Side-chain changes in a nanobody designed against ClpS

The target is the ATP-dependent Clp protease adapter protein ClpS.

Target sequence: MSQKTVHDQDNALLLETGNTKVAPPPRYQVLLLNDDYTPMDFVIVVLQQFFAMDLKKATQVMLHVHTRGCGVCGFYTREVAESKVAQVNEFSRIHQHPLLCTMKQA

Starting nanobody, numbered sequentially along the chain: EVQLVESGGGVVQPGGSLRLSCAASGFTLSNYDMYWYRQAAGIERELIAAIHPNGILYYVDSVKGRFTISRDNSENTMYLQMNSLRAEDTGLYYCARLPEGAPARIGSRGGASWGQGTLVTVSS

All structures and binding effects described here are computed, not measured.

What happens when Gly107, in the CDR3 loop of the starting nanobody, is changed to Ala?

Result: a large predicted loss, so the starting design remains the reference. The backbone of Gly107 hydrogen bonds to target Asn34 and Asp35, whereas the alanine candidate has no reliable pose. Glycine fits tight spaces and adopts backbone angles that other residues resist, and either property may matter here.

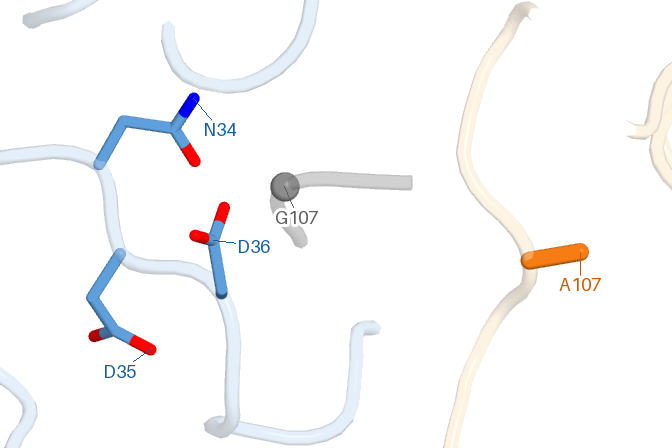
Gly107 to Ala, laid onto the earlier pose near target Asn34, Asp35 and Asp36, with close-ups showing old side chains in gray, new ones in orange and target residues in blue. Dashes in these pictures mark polar contacts in a single prediction; a bond that most other predictions lack is treated as absent in the text.

How does Ala104 to Leu, in the same loop, fare?

Result: the mutation is predicted to strengthen binding, and this candidate becomes the reference. Ala104 rests against target Met40 and bonds to its backbone. With leucine the pose shifts, and residue 104 sits among target Asn34, Thr38, Val43, Val65 and His66, its backbone bonding to Thr38 and His66. This is largely the pocket that binder Ile106 fills in the starting design.

Binder Ala102 takes over the backbone bond to target Met40, which suggests that the loop slides by two residues. Binder His52 also reaches target Ile44, while binder Arg105 leaves target Tyr37. The larger nonpolar side chain probably anchors this new arrangement.

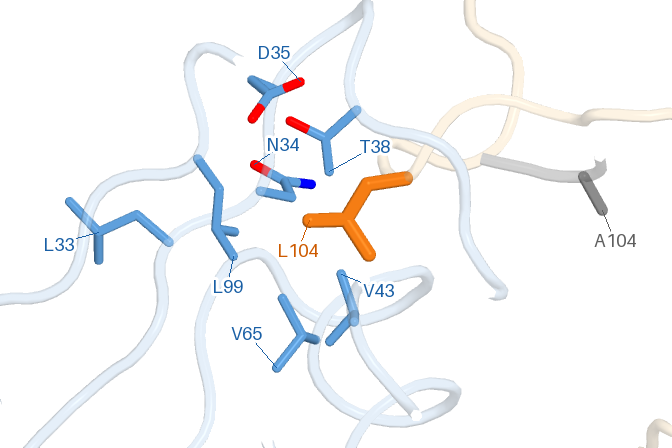
Ala104 to Leu, with the old binder laid onto the new pose, near target Asn34, Thr38, Val43 and Val65.

What about Leu57 to Thr, in the binder's CDR2?

Result: a predicted gain, and Thr57 joins Leu104 in the reference. Both leucine and threonine hydrogen bond to target Gln60 through the backbone, so the contacts do not explain the difference. A smaller, polar, beta-branched residue may simply suit this stretch of the nanobody.

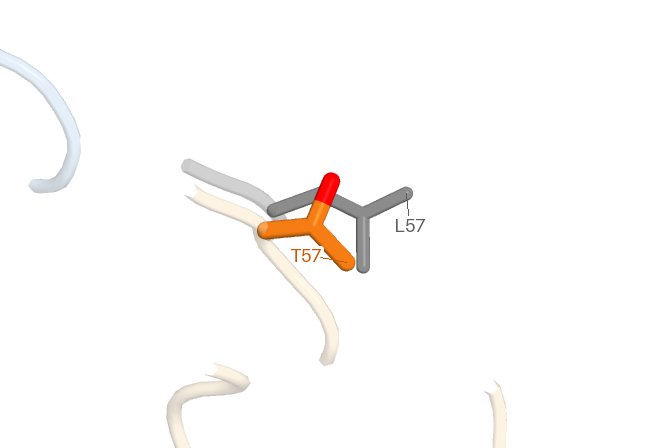
Leu57 to Thr, with no target residue near enough to be drawn.

Back in CDR3, what does Arg105 to Asn do?

Result: it is computed to be strongly unfavorable, and the reference keeps arginine. Both residues lie against target Asn34, Asp35 and Asp36 and hydrogen bond within that loop. Arginine, however, forms a salt bridge with Asp36, where asparagine offers a neutral hydrogen bond. Since so much else is preserved, the missing charge pair is the likely cause.

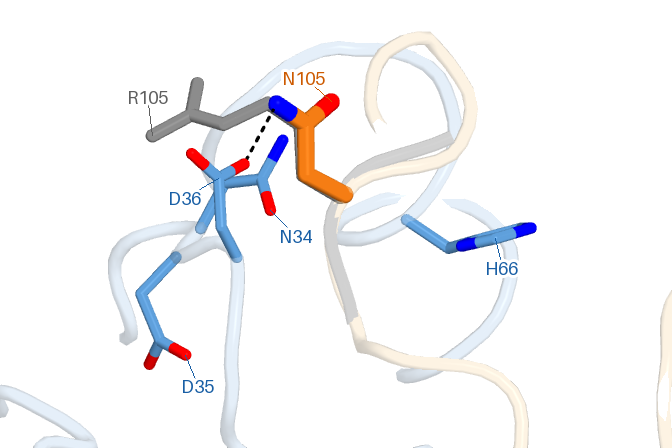
Arg105 to Asn beside target Asn34, Asp35, Asp36 and His66.

Does it matter if the binder swaps one isomer for another, Leu104 to Ile?

Result: the candidate outperforms the reference in silico and replaces it. Isoleucine keeps the backbone bonds to target Thr38 and His66 and still touches Asn34, Val43, Val65 and His66. It gives up packing against Thr38 but adds target Asp35, Met40 and Met62. Branching closer to the backbone seems to match the pocket better, bringing nonpolar surface against the methionines.

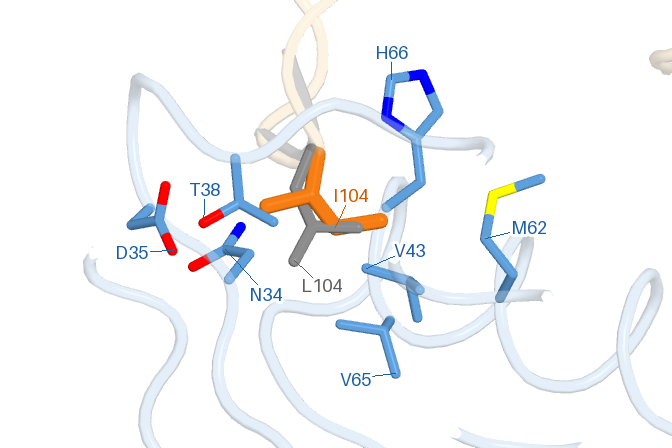
Leu104 to Ile among target Asn34, Asp35, Thr38, Val43, Met62, Val65 and His66.

And if that position takes a charge, with Ile104 to Lys?

Result: the predicted effect is strongly negative, and Ile104 stays. Lysine leaves the pocket, and its only contact is a backbone bond to target Met40. The pose moves toward the starting arrangement, with binder Arg105 back on target Tyr37 and binder Ile106 back on target Asp35. The cost of burying a charge among valines and methionines plausibly drives the move.

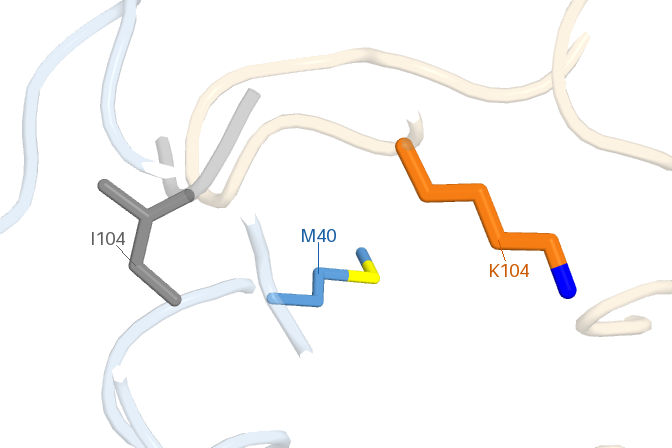
Ile104 to Lys near target Met40, with the old binder laid onto the new pose.

Further along CDR3, what follows from Ile106 to Ser?

Result: binding is predicted to weaken greatly, so the reference is unchanged. In the reference, Ile106 lies against target His66 and Thr67 and bonds to His66 through its backbone. Serine still touches His66 but loses Thr67 and part of the hydrogen bonding. A small polar side chain probably covers this surface too poorly.

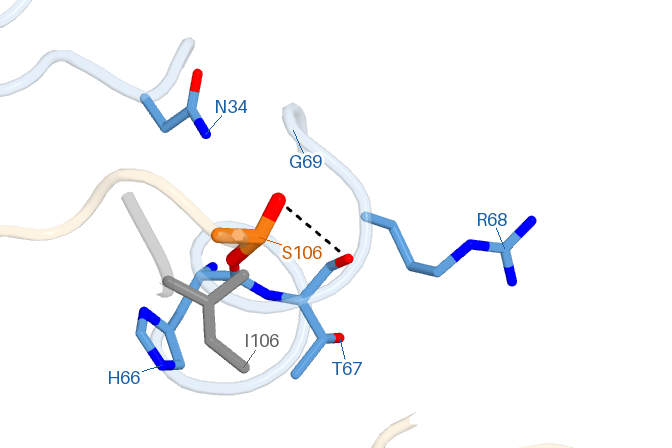
Ile106 to Ser near target Asn34, His66, Thr67 and Arg68.

How does CDR2 respond to Ile56 to Arg?

Result: the candidate underperforms by a wide margin in silico and is dropped. Binder Ile56 rests on a target helix at Lys56, Thr59 and Gln60. The arginine candidate cannot be placed with confidence, so any explanation is tentative, but a long, positive side chain could fit poorly there and repel the target's lysine.

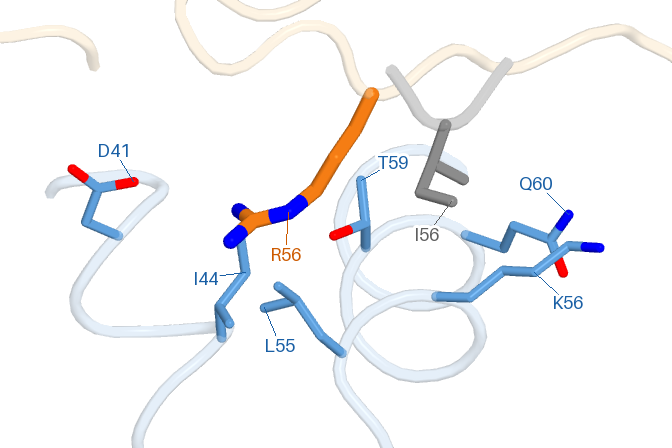
Binder Ile56 to Arg near target Leu55, Lys56, Thr59 and Gln60.

What should we expect from Ser108 to Tyr, in CDR3?

Result: a large predicted loss, and serine is retained. Ser108 touches target Asp36 and hydrogen bonds to its side chain and backbone, while tyrosine finds no lasting contact. Binder Leu98 also loses target Met40, and binder Ile106 loses a backbone bond to target His66. The bulky ring may disturb the surrounding loop.

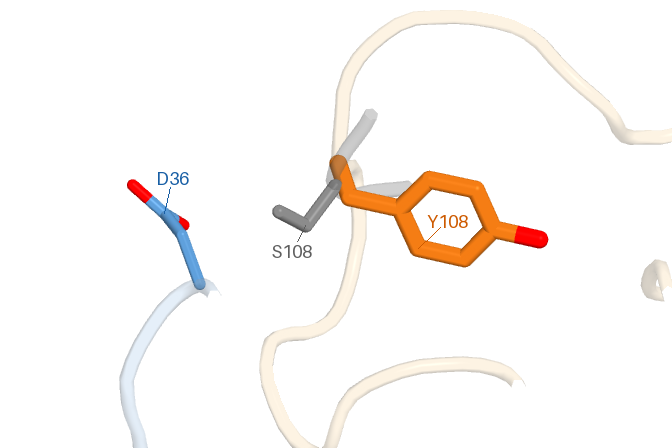
Ser108 to Tyr beside target Asp36.

What comes of Pro103 to Asn, also in CDR3?

Result: this mutation is computed to be highly unfavorable and is not carried forward. Proline sits against target Asp36 and Tyr37, whereas asparagine meets target Pro39 in a shifted pose. Binder Ile104 now bonds to the backbone of target Met40, as residue 104 does in the starting design, and binder His52 loses its bond to target Asp41. Proline's rigidity may help hold the loop in the reference arrangement.

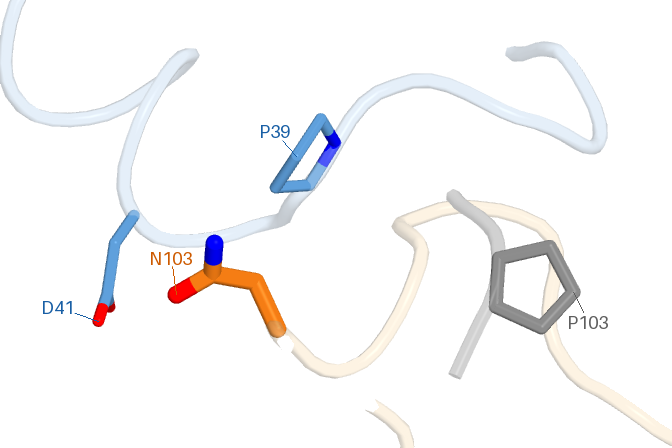
Pro103 to Asn near target Pro39 and Asp41, with the old binder laid onto the new pose.

Turning to CDR2, what is the effect of His52 to Leu?

Result: the predicted effect is sharply negative, and the reference stands. His52 hydrogen bonds to target Asp41 while touching target Ile44 and Thr59. No dependable pose emerges with leucine. Its side chain cannot form a hydrogen bond, which may leave the aspartate without a partner.

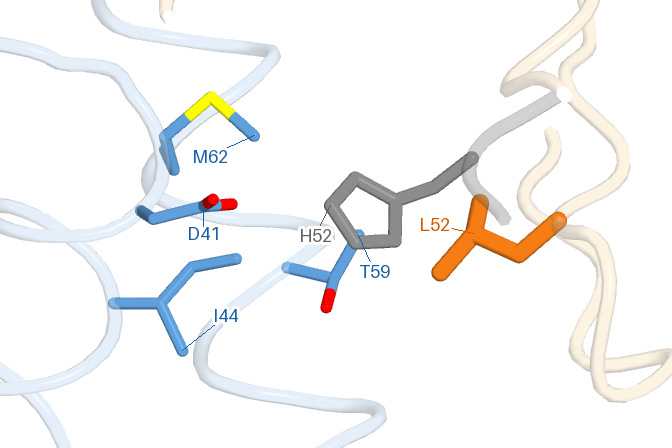
His52 to Leu near target Asp41, Ile44, Thr59 and Met62.

Threonine is beta-branched like isoleucine, but smaller and polar. How does the binder take Ile106 to Thr?

Result: binding is predicted to weaken substantially, so Ile106 remains. Isoleucine's contacts with target His66 and Thr67 cannot be compared directly, because the threonine pose is too uncertain. Taken with serine, the outcome suggests that branching alone is not enough and that nonpolar bulk matters.

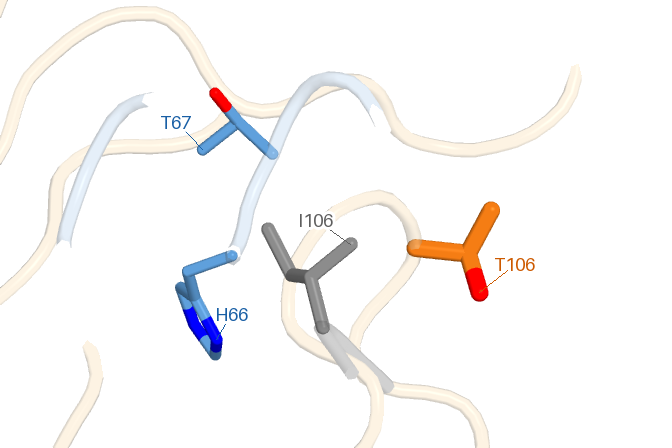
Ile106 to Thr, laid onto the earlier pose beside target His66 and Thr67.

What, then, of Ile106 to Leu?

Result: the predicted effect is about neutral, and the reference keeps isoleucine. Leucine still lies against target His66, though it loses the backbone bonds to that residue and the contact with target Thr67. Serine preserves more of the hydrogen bonding and fares far worse, so a sizeable hydrophobic side chain appears to count for more here than those bonds.

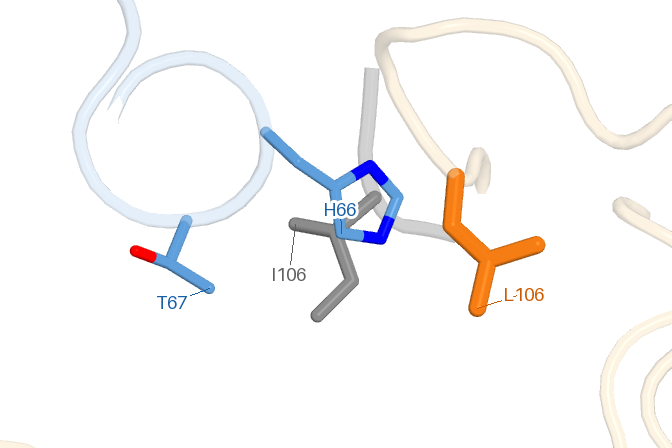
Ile106 to Leu beside target His66 and Thr67.

Suppose CDR2 exchanges one aromatic ring for another. What does His52 to Phe do?

Result: the candidate falls far short of the reference in silico and is set aside. Phenylalanine keeps target Thr59 and reaches Leu63, but loses Ile44 and the bond to Asp41. Elsewhere, binder Tyr35 leaves target His66 and binder Asn54 leaves target Leu55. New contacts, including a salt bridge from binder Asp61 to target Arg68, do not compensate. A ring without histidine's polar nitrogens seems insufficient.

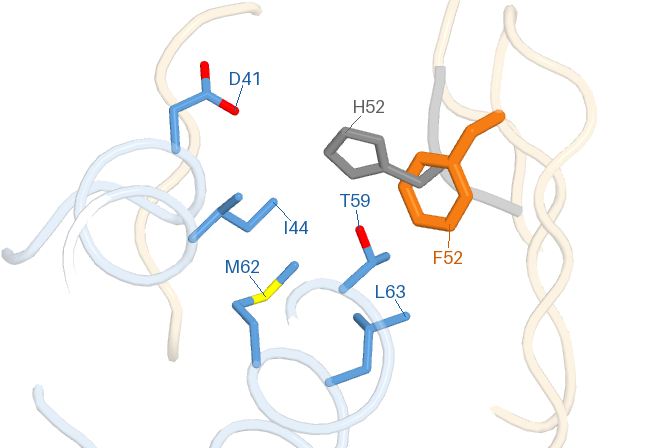
His52 to Phe among target Asp41, Ile44, Thr59, Met62 and Leu63.

In the binder's CDR1, how does Tyr35 to Leu compare?

Result: a predicted loss, so tyrosine stays. Tyr35 both leans on target His66 and hydrogen bonds to it, while leucine only grazes it. Binder Ile106 also loses its backbone bonds to His66 and its contact with target Thr67, although binder Ala102 gains packing against target Met40. Tyrosine's reach and hydroxyl probably help organize the binder around the target histidine.

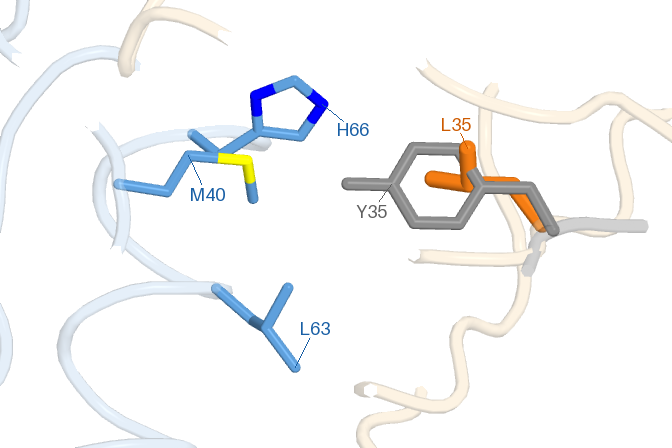
Tyr35 to Leu near target Met40, Leu63 and His66.

Where does Asn54 to Met, in CDR2, land?

Result: it is computed to be very unfavorable, and the reference holds. Both residues touch target Leu55, but only asparagine hydrogen bonds to target Thr59. The bonds from binder His52 to target Asp41 and from binder Tyr35 to target His66 also disappear, while binder Tyr58 gains contact with target Gln60. The short amide may help seat the neighboring parts of the interface.

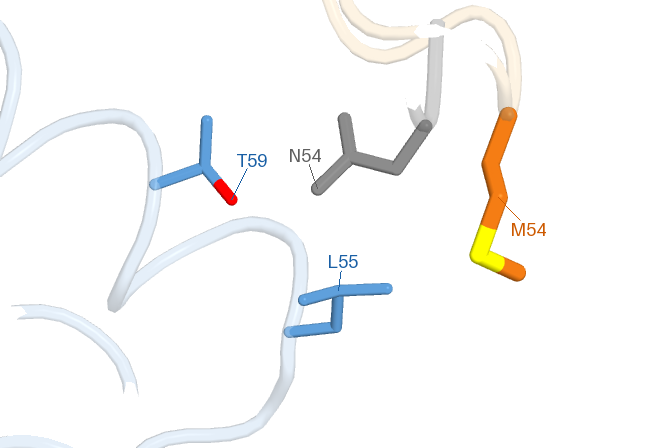
Asn54 to Met beside target Leu55 and Thr59.

What happens in CDR3 with Ser108 to Lys?

Result: essentially no predicted change, and Ser108 stays in the reference. Despite its charge, lysine forms no persistent contact with target Asp36 or any other target residue. Binder Pro103 gains a backbone bond to target His66 as binder Ile106 loses one. Lysine and tyrosine both give up serine's bonds to Asp36, so that loss alone cannot explain the tyrosine outcome. A flexible chain may be easier to accommodate than a rigid ring.

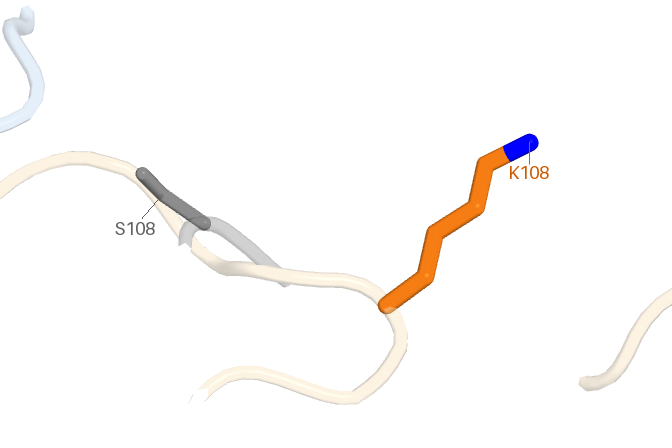
Ser108 to Lys, with the old binder laid onto the new pose and no target residue near enough to be drawn.

How does a small polar residue do in CDR2, with His52 to Thr?

Result: a large predicted loss, leaving the reference as it is. Threonine only brushes target Thr59 and reaches neither Asp41 nor Ile44. Binder Tyr35 loses target His66, which bonds to the binder's own Tyr37 instead. Together with leucine and phenylalanine, this suggests that position 52 needs both reach and hydrogen bonding.

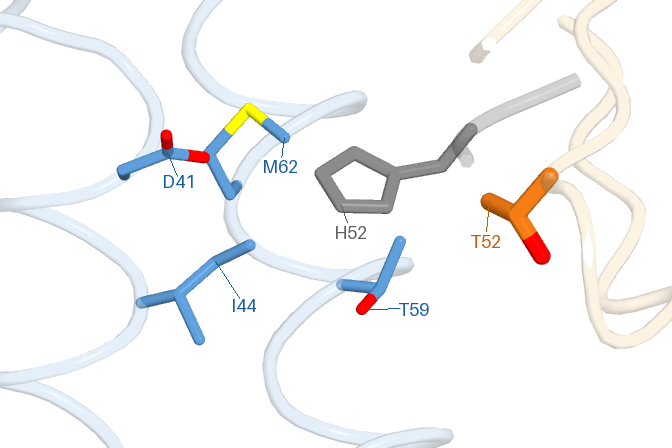
His52 to Thr near target Asp41, Ile44, Thr59 and Met62.

The best design overall carries Leu57 to Thr and Ala104 to Ile, the latter by way of leucine, and it far outperforms the starting nanobody in silico, with a confidently predicted interface.

Final sequence: EVQLVESGGGVVQPGGSLRLSCAASGFTLSNYDMYWYRQAAGIERELIAAIHPNGITYYVDSVKGRFTISRDNSENTMYLQMNSLRAEDTGLYYCARLPEGAPIRIGSRGGASWGQGTLVTVSS

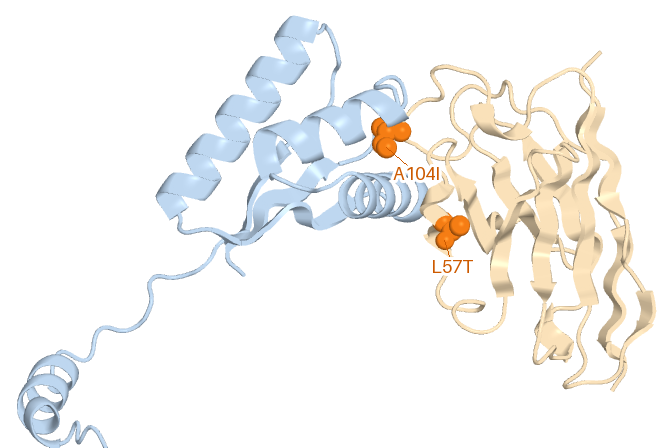
The whole final complex, with ClpS in pale blue, the nanobody in pale orange and the changed side chains, Thr57 and Ile104, as orange spheres.

So what does ClpS want from a binder? The predictions favor a branched hydrophobic residue, with isoleucine the best of those tried, at binder position 104, in the pocket lined by target Met40, Val43, Met62 and Val65. Around it they favor a rigid proline at 103, an arginine at 105 to pair with target Asp36, and isoleucine or leucine at 106 against target His66, which binder Tyr35 also engages.

Along the target helices, the predictions favor binder His52 and Asn54 as hydrogen-bond partners for target Asp41 and Thr59, with nonpolar isoleucine at binder position 56 and threonine at 57. Binder Tyr58 contacts target Leu63, His64 and Thr67, though no candidate tests it. The changes to avoid in the binder, on these predictions, are a positive charge at 104 or 56, loss of the charge at 105, a small polar residue at 106, a bulky ring at 108, and side chains that cannot keep the hydrogen bonds at 35, 52 and 54. Glycine is also favored at 107, although it is tested only in the starting pose.